Tuning a minibinder against peptide deformylase

The target is bacterial peptide deformylase: MNLIYYPNSFLEKQVKAFDIENPPVDPKELKANMVEIMLNNNGIGLAANQVEFDGQVFVMGDKEDNATICINPQILQHTEETVQDIEGCLSFPGIYINVTRPKEILAEWYNENLEKQTVKVGGYSAKCFLHEWDHLQGVTFKDRVSKLKWNMALKKARKKRKNV

The starting minibinder is: MGVVEAIDRIMYVFHILHNDPTFAQLDEAEAILLDLRARGYFRGLVEQQLGDVERLRAELRARQ

A model of the two together, with the target as the first chain:
């Protein structure tokens, strides 16, 4: 598995549900591989789309032994209250954009032991969860902002590369 | 420290670094990053953001 970058079309693919009954890969090995890629690329989250894996899976975490895999994640509820803050993405190096998202969510997923989790997620963890969940639907933060805001972010990132 | 708290702290630093920080905010960000590094969180991301703190300090000094 290798990290892919915009404009690779796999980032726009809605990936398939992960087969819980007949897993295509060992969930524990998948977790370990995705977490390694995430941490080696200085990320806090990584979705299957970003490594060309066709399955509803993402990881979030802060080190090898403190990471979560979310298999077949669902957003059951979200607050009407929203927050706007900066987001970045490993597949869009050097691009940072303010994105508005619900403040809290009620989420559901399967862990690496294929056990269902139902959790209320808030704060920056909710922002990260929603960012990774969007990837699985073929949606990136590019799709969550106006074309003007996107073009300005592209121009800013392009200018910094020229000045280095 | 749990994973939720660690994510909240690194993302708060990310917020500071991208919202035209003051010297005081850069000092706060650095303190958070040094604590995260001492605990072994986030590998190279902490080092990357510490580098950004230094760069932003230099930019602020040049404007004064």
């Amino acid at each position: 598995m290798n990290l892919i970058y915009y404009p690779n079309s796999f980032l726009e693919k809605q990936v398939k549900a992960f087969d819980i009954e007949n897993p295509p890969v060992d969930p524990k090995e998948l977790k370990a591989n995705m977490v390694e890629i995430m941490l080696n690329n200085n990320g806090i989250g990584l979705a299957a789309n970003q490594v060309e894996f066709d399955g509803q899976v993402f990881v979030m975490g802060d080190k090898e032994d403190n990471a979560t895999i979310c298999i077949n994640p669902q957003i059951l509820q979200h607050t009407e209250e929203t927050v706007q803050d900066i987001e970045g993405c490993l597949s869009f190096p050097g691009i940072y954009i303010n994105v508005t998202r619900p403040k809290e969510i009620l989420a559901e997923w399967y862990n690496e032991n294929l056990e269902k989790q139902t959790v209320k997620v808030g704060g920056y963890s909710a922002k990260c969860f929603l960012h990774e969940w969007d990837h699985l639907q073929g949606v990136t933060f590019k799709d969550r902002v106006s074309k003007l805001k996107w073009n300005m972010a592209l121009k800013k990132a392009r200018k910094k590369r020229k000045n280095v | 420290m749990g994973v939720v708290e660690a994510i909240d702290r690194i993302m708060y630093v990310f917020h500071i670094l991208h919202n035209d920080p003051t010297f005081a905010q850069l000092d706060e960000a650095e303190a958070i990053l040094l604590d995260l590094r001492a605990r072994g969180y986030f590998r190279g991301l902490v080092e990357q953001q510490l580098g950004d703190v230094e760069r932003l300090r230099a930019e602020l000094r040049a404007r004064q």

All structures and binding effects here are computed predictions, not measurements.

1. Q: Is M11V predicted to strengthen the binder's hold? M11, in the binder's first helix, packs against the target's I44, Y124 and C128. A: No, predicted binding gets weaker. Valine keeps only Y124, probably because its short, branched side chain cannot match methionine's reach.

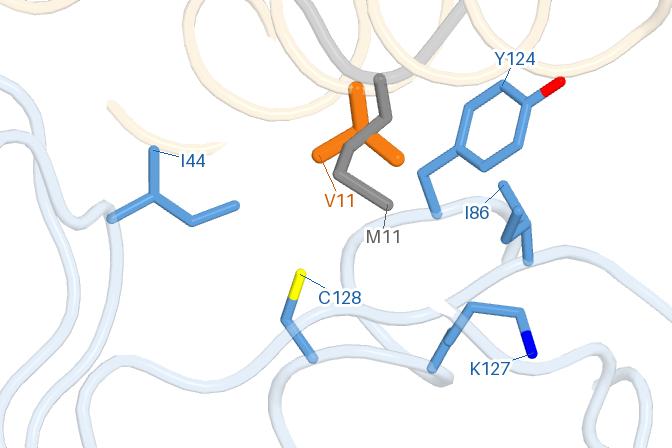
M11V, with the old side chain gray, the new one orange, and target residues including I44, Y124 and C128 blue. The close-ups each come from a single predicted structure, whose polar contacts are dashed; the discussion ignores those that don't recur across predictions.

2. Q: Would ordering H15Y give me a better binder? H15, a turn further along, rests on the target's D85 and hydrogen-bonds to it. A: No, a far worse one in the prediction. Tyrosine only grazes the target's D85, I86 and Y124, suggesting that the larger ring cannot place its polar group where histidine does.

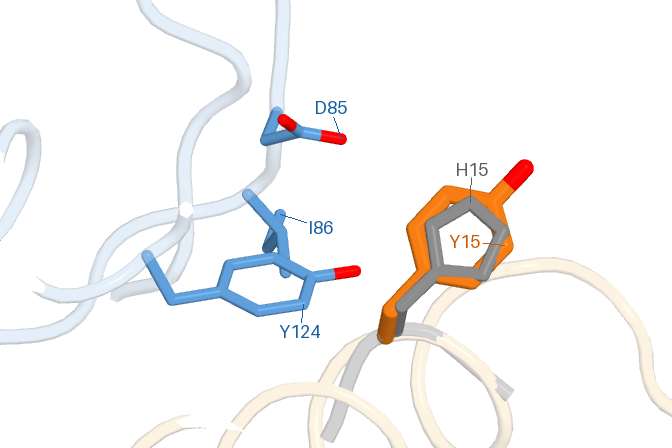
H15Y with the target's D85, I86 and Y124.

3. Q: Does the F42H variant lose affinity? F42, in the loop before the binder's third helix, lies against the target's I44 and D62 and shares a backbone hydrogen bond with D62. A: No, predicted affinity is preserved. Histidine trades these contacts for the target's L39, while the binder's I10 picks up I44, which may compensate. The parent sequence stays.

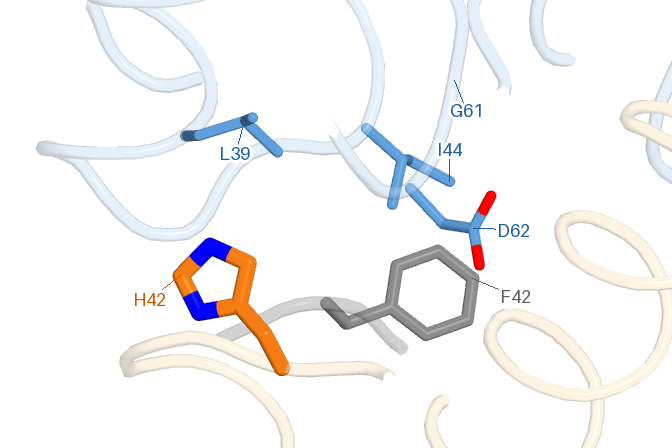
F42H with the target's L39, I44 and D62.

4. Q: Does R63Q tighten the binder's grip? R63, at the end of the third helix, has no lasting contact with the target. A: Yes, it strengthens predicted binding and joins the parent sequence. Glutamine makes no lasting contact either, and the small shifts elsewhere do not explain the gain.

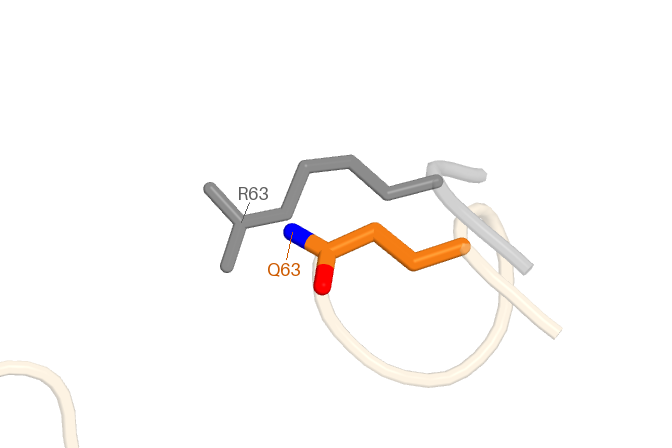
R63Q, with no target residue near enough to draw.

5. Q: Would D52E give me a better binder than I have now? D52, in the third helix, also lacks a steady partner on the target. A: No, the prediction is a worse binder. The longer glutamate forms a salt bridge with the target's K160, but the binder's F14 leaves the target's I86, E87 and Y96. An exposed charge pair is probably poor compensation for that packing.

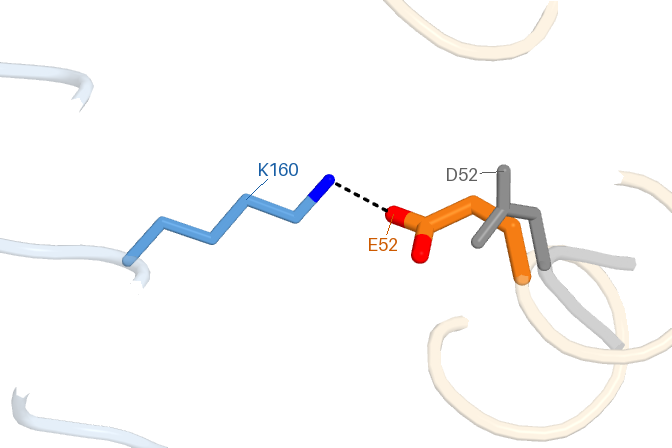
D52E with the target's K160.

6. Q: Does Y41H cost affinity? The binder's loop residue Y41 leans on the target's D62 and N66. A: No, computed affinity holds, and the parent sequence is kept. Histidine hydrogen-bonds to D62, but the neighboring F42 loses its own bond to that residue, so the effects may cancel.

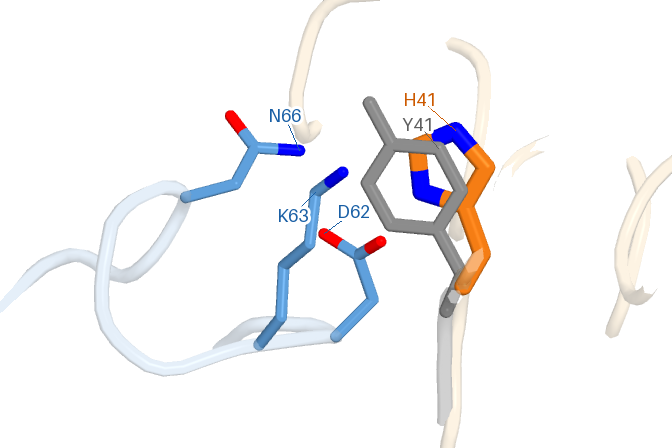
Y41H with the target's D62, K63 and N66.

7. Q: Does Y41L, replacing the same ring beside the target's D62 and N66, strengthen binding? A: No, predicted binding stays roughly where it was, so tyrosine remains. Leucine only brushes both residues, which suggests the ring contributes little.

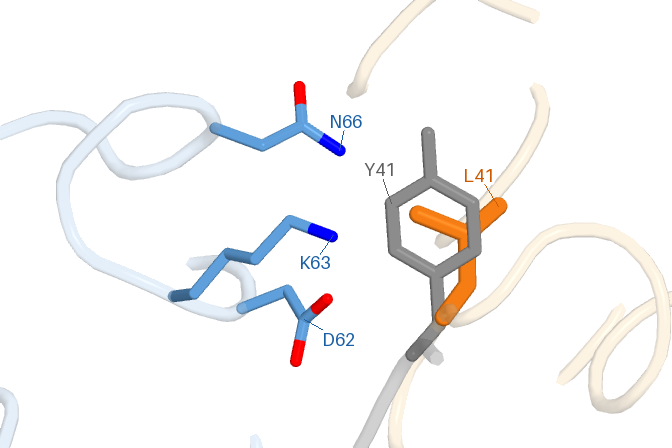
Y41L with the target's D62, K63 and N66.

8. Q: Would ordering H15N get me a better binder? This changes the histidine that hydrogen-bonds to the target's D85. A: No, a much worse binder is expected. Asparagine bonds to the backbone of the target's I86 and touches I86 and Y124, but misses D85. Tyrosine also gave up that bond, so the pairing with D85 seems to matter more than polarity alone.

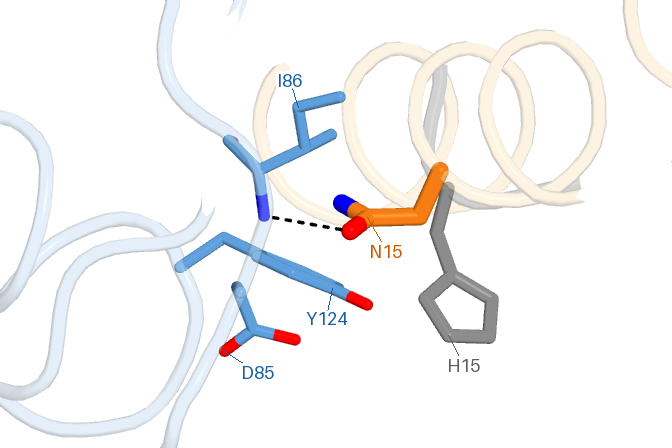
H15N with the target's D85, I86 and Y124.

9. Q: Does the H18V variant lose affinity? H18, late in the first helix, sits against the target's I86 and Y96. A: Yes, predicted affinity falls sharply. Valine retains only I86, and the binder's F14 slips off the target's E87. A flat ring probably covers Y96 in a way that valine cannot.

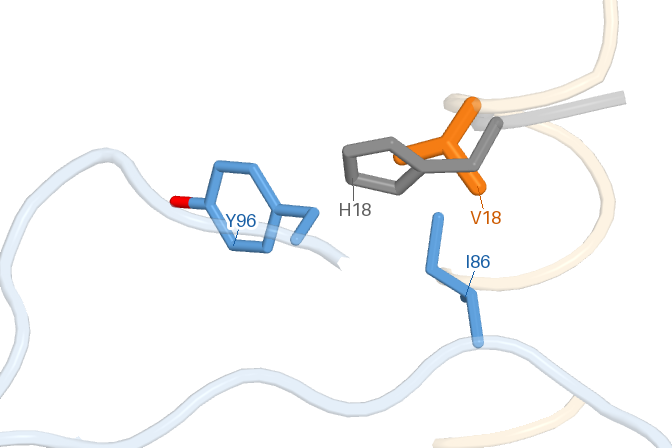
H18V with the target's I86 and Y96.

10. Q: Does M1F/G2M strengthen the binder's hold? Both residues lie at its N-terminus, in glancing contact with the target's N66. A: No, modelled binding gets much weaker. F1 settles against the target's M60, T68 and W109, while M2 still only skims N66. These contacts do not explain the loss, and neither change can be blamed separately.

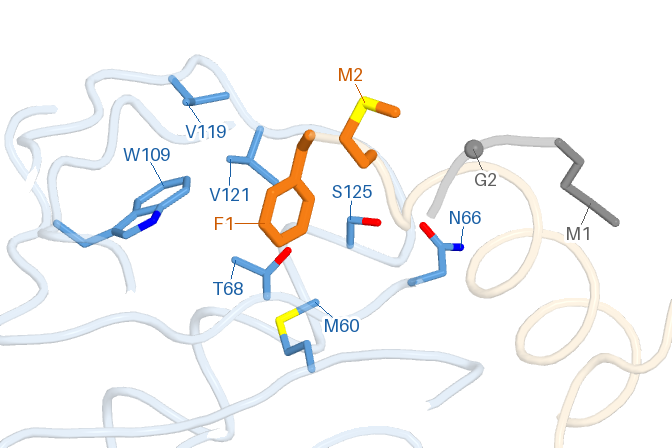
M1F/G2M, with the old binder laid onto the new pose, beside target residues including M60, N66, T68 and W109.

11. Q: Would L45E give me a better binder? L45, early in the third helix, touches the target's N42 and hydrogen-bonds to it through its own backbone. A: No, the prediction is an equivalent binder, and the change is dropped. Glutamate loses the bond but still lies against N42, so this polar spot appears not to need a hydrophobic partner.

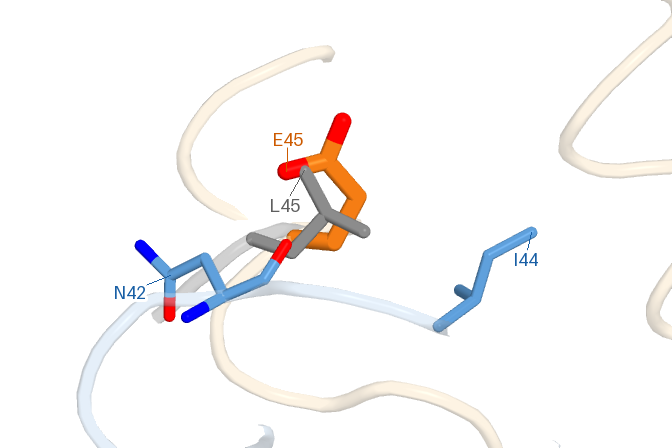
L45E with the target's N42 and I44.

12. Q: Is affinity lost with I7T/F42T? I7, in the first helix, packs against the target's G61 and Y124, while F42 covers the target's I44 and D62 and bonds to D62 through its backbone. A: Yes, the predicted loss is large. T7 only grazes the target's I44, M60 and S125, and T42 has no lasting contact. Shrinking two hydrophobic side chains probably loosens the interface, though their shares cannot be separated.

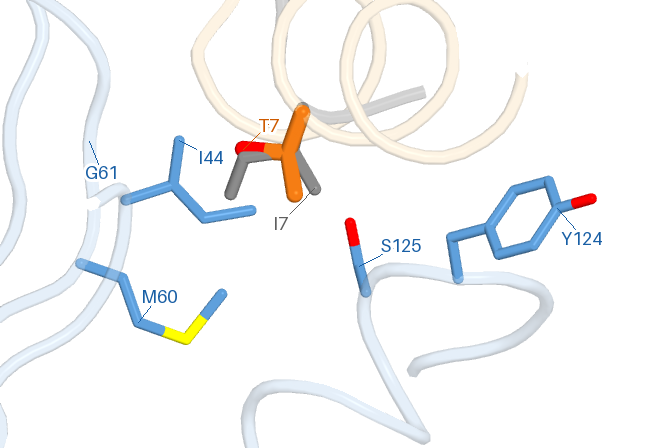
I7T with target residues including I44, M60, G61 and Y124.

13. Q: Does Q48S strengthen binding? Q48, in the third helix, just brushes the target's N42. A: No, predicted binding is about the same, and the parent sequence stands. Serine is equally marginal there, as suits a position on the rim of the interface.

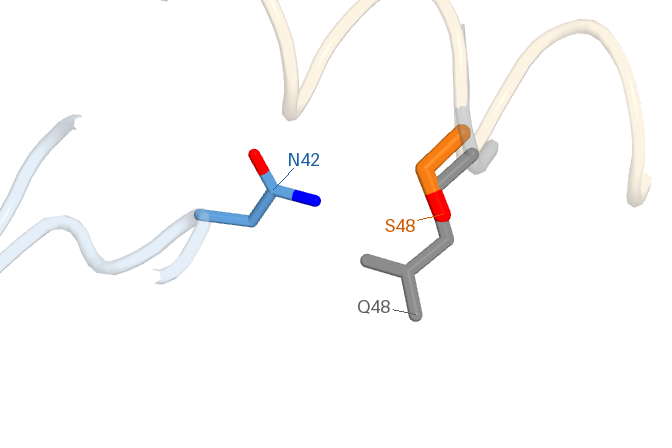
Q48S with the target's N42.

14. Q: Would ordering D8F/G44S give me a better binder? D8, in the first helix, lightly touches the target's Y124 and S125, and G44, in the third, skims the target's N42. A: No, a far worse one is predicted. The variant cannot be placed reliably on the target, so its contacts are unknown. A bulky ring or the loss of glycine's flexibility could be responsible.

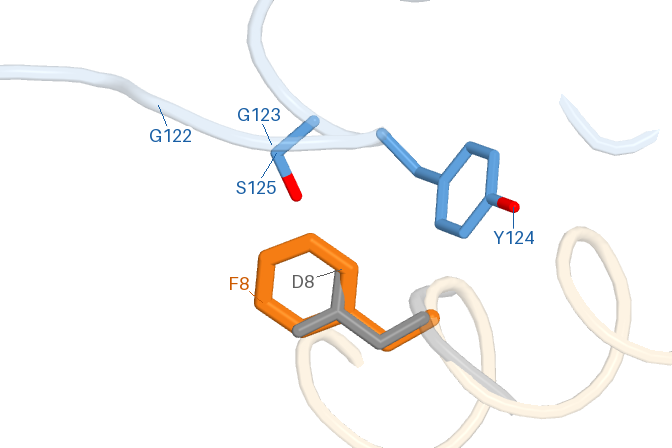
D8F, laid onto the earlier design's pose, with the target's G122, G123, Y124 and S125.

15. Q: Does the V4F/R43P variant lose affinity? V4, early in the first helix, hardly reaches the target's S125. R43, starting the third helix, forms a salt bridge with the target's E36, packs against L39 and hydrogen-bonds to N40. A: No, it gains predicted affinity, and both changes enter the parent sequence. F4 nestles among the target's M60, W109, V121 and S125, and both its backbone and the binder's D8 hydrogen-bond to S125. P43 gives up arginine's contacts and only grazes the target's D62. Filling a hydrophobic patch is a plausible benefit, but proline can also favor the start of a helix, and neither change is tested alone.

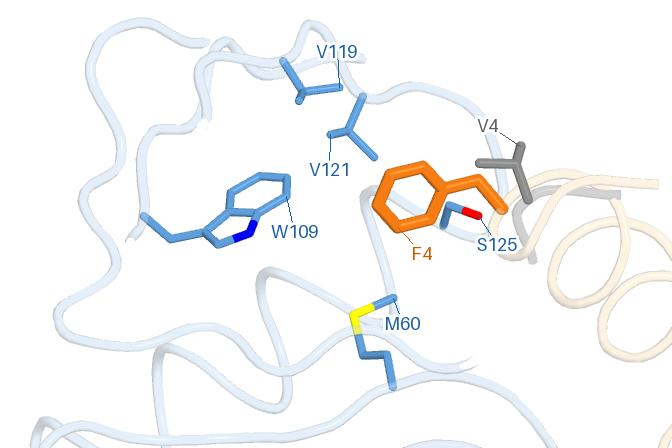
V4F with the target's M60, W109, V119, V121 and S125.

16. Q: Does Y41S strengthen the binder's hold? In the current parent sequence, Y41 rests only on the target's N66. A: Yes, predicted binding strengthens, and the change is kept. Serine sits against the target's D62 and hydrogen-bonds to it, while the binder's V3 gains the target's M60 and A67. Histidine also bonded to D62, without benefit, so serine's small size or the newer parent sequence may matter too.

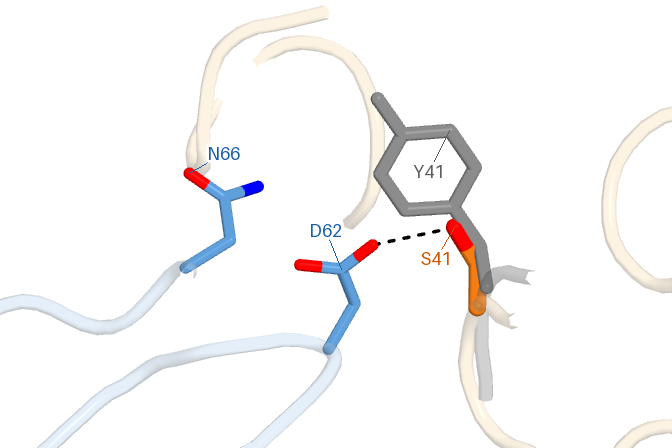
Y41S with the target's D62 and N66.

17. Q: Would I7V/G40A give me a better binder? I7 now packs against the target's M60, and the loop residue G40 skims the target's D62 and K63. A: No, an equivalent binder is expected, so neither change is adopted. V7 keeps M60 and adds the target's C128, while A40 stays peripheral. These modest changes seem to leave the packing largely intact.

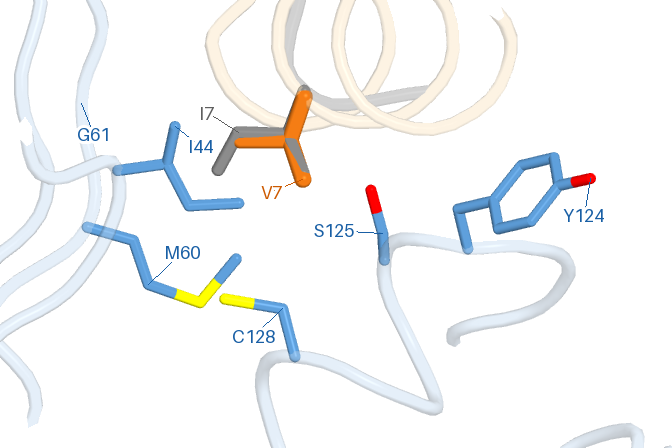
I7V with target residues including M60, Y124 and C128.

The best design carries V4F/Y41S/R43P/R63Q and is predicted to bind far better than the start, with a confidently modelled interface. Its sequence is: MGVFEAIDRIMYVFHILHNDPTFAQLDEAEAILLDLRARGSFPGLVEQQLGDVERLRAELRAQQ

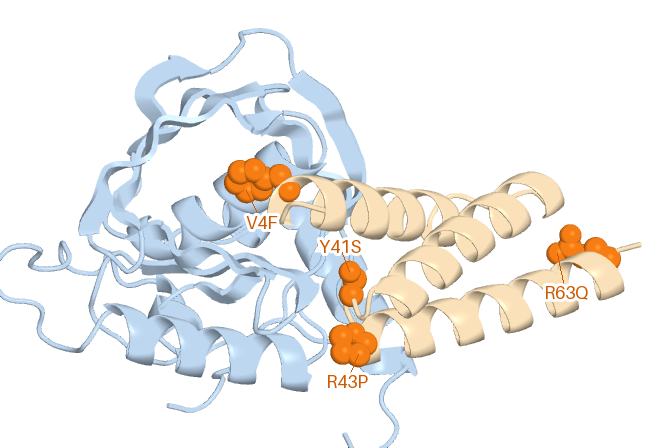
The final complex, with the target pale blue, the binder pale orange, and side chains that differ from the start as orange spheres.

So what does this target want? The predictions favor a first helix that carries most of the interface. That means a long hydrophobic side chain at binder position 11 for the target's I44 and Y124, histidine at 15 for the target's D85, and rings at 14 and 18 over the target's I86 and Y96. With less certainty, since they come from paired changes, they favor phenylalanine at 4 against the target's M60, W109 and V121, a branched hydrophobic residue at 7, and aspartate at 8 beside the target's S125.

In the binder's loop, the predictions favor serine at 41 next to the target's D62 and accept either phenylalanine or histidine at 42. Positions 45 and 48 look tolerant, and glutamine is preferred at 63 for no evident reason. They argue against replacing H15, shrinking M11 or H18, or putting threonine at both 7 and 42. They also disfavor the pairs M1F/G2M and D8F/G44S, and gaining an outlying salt bridge at the expense of F14's packing.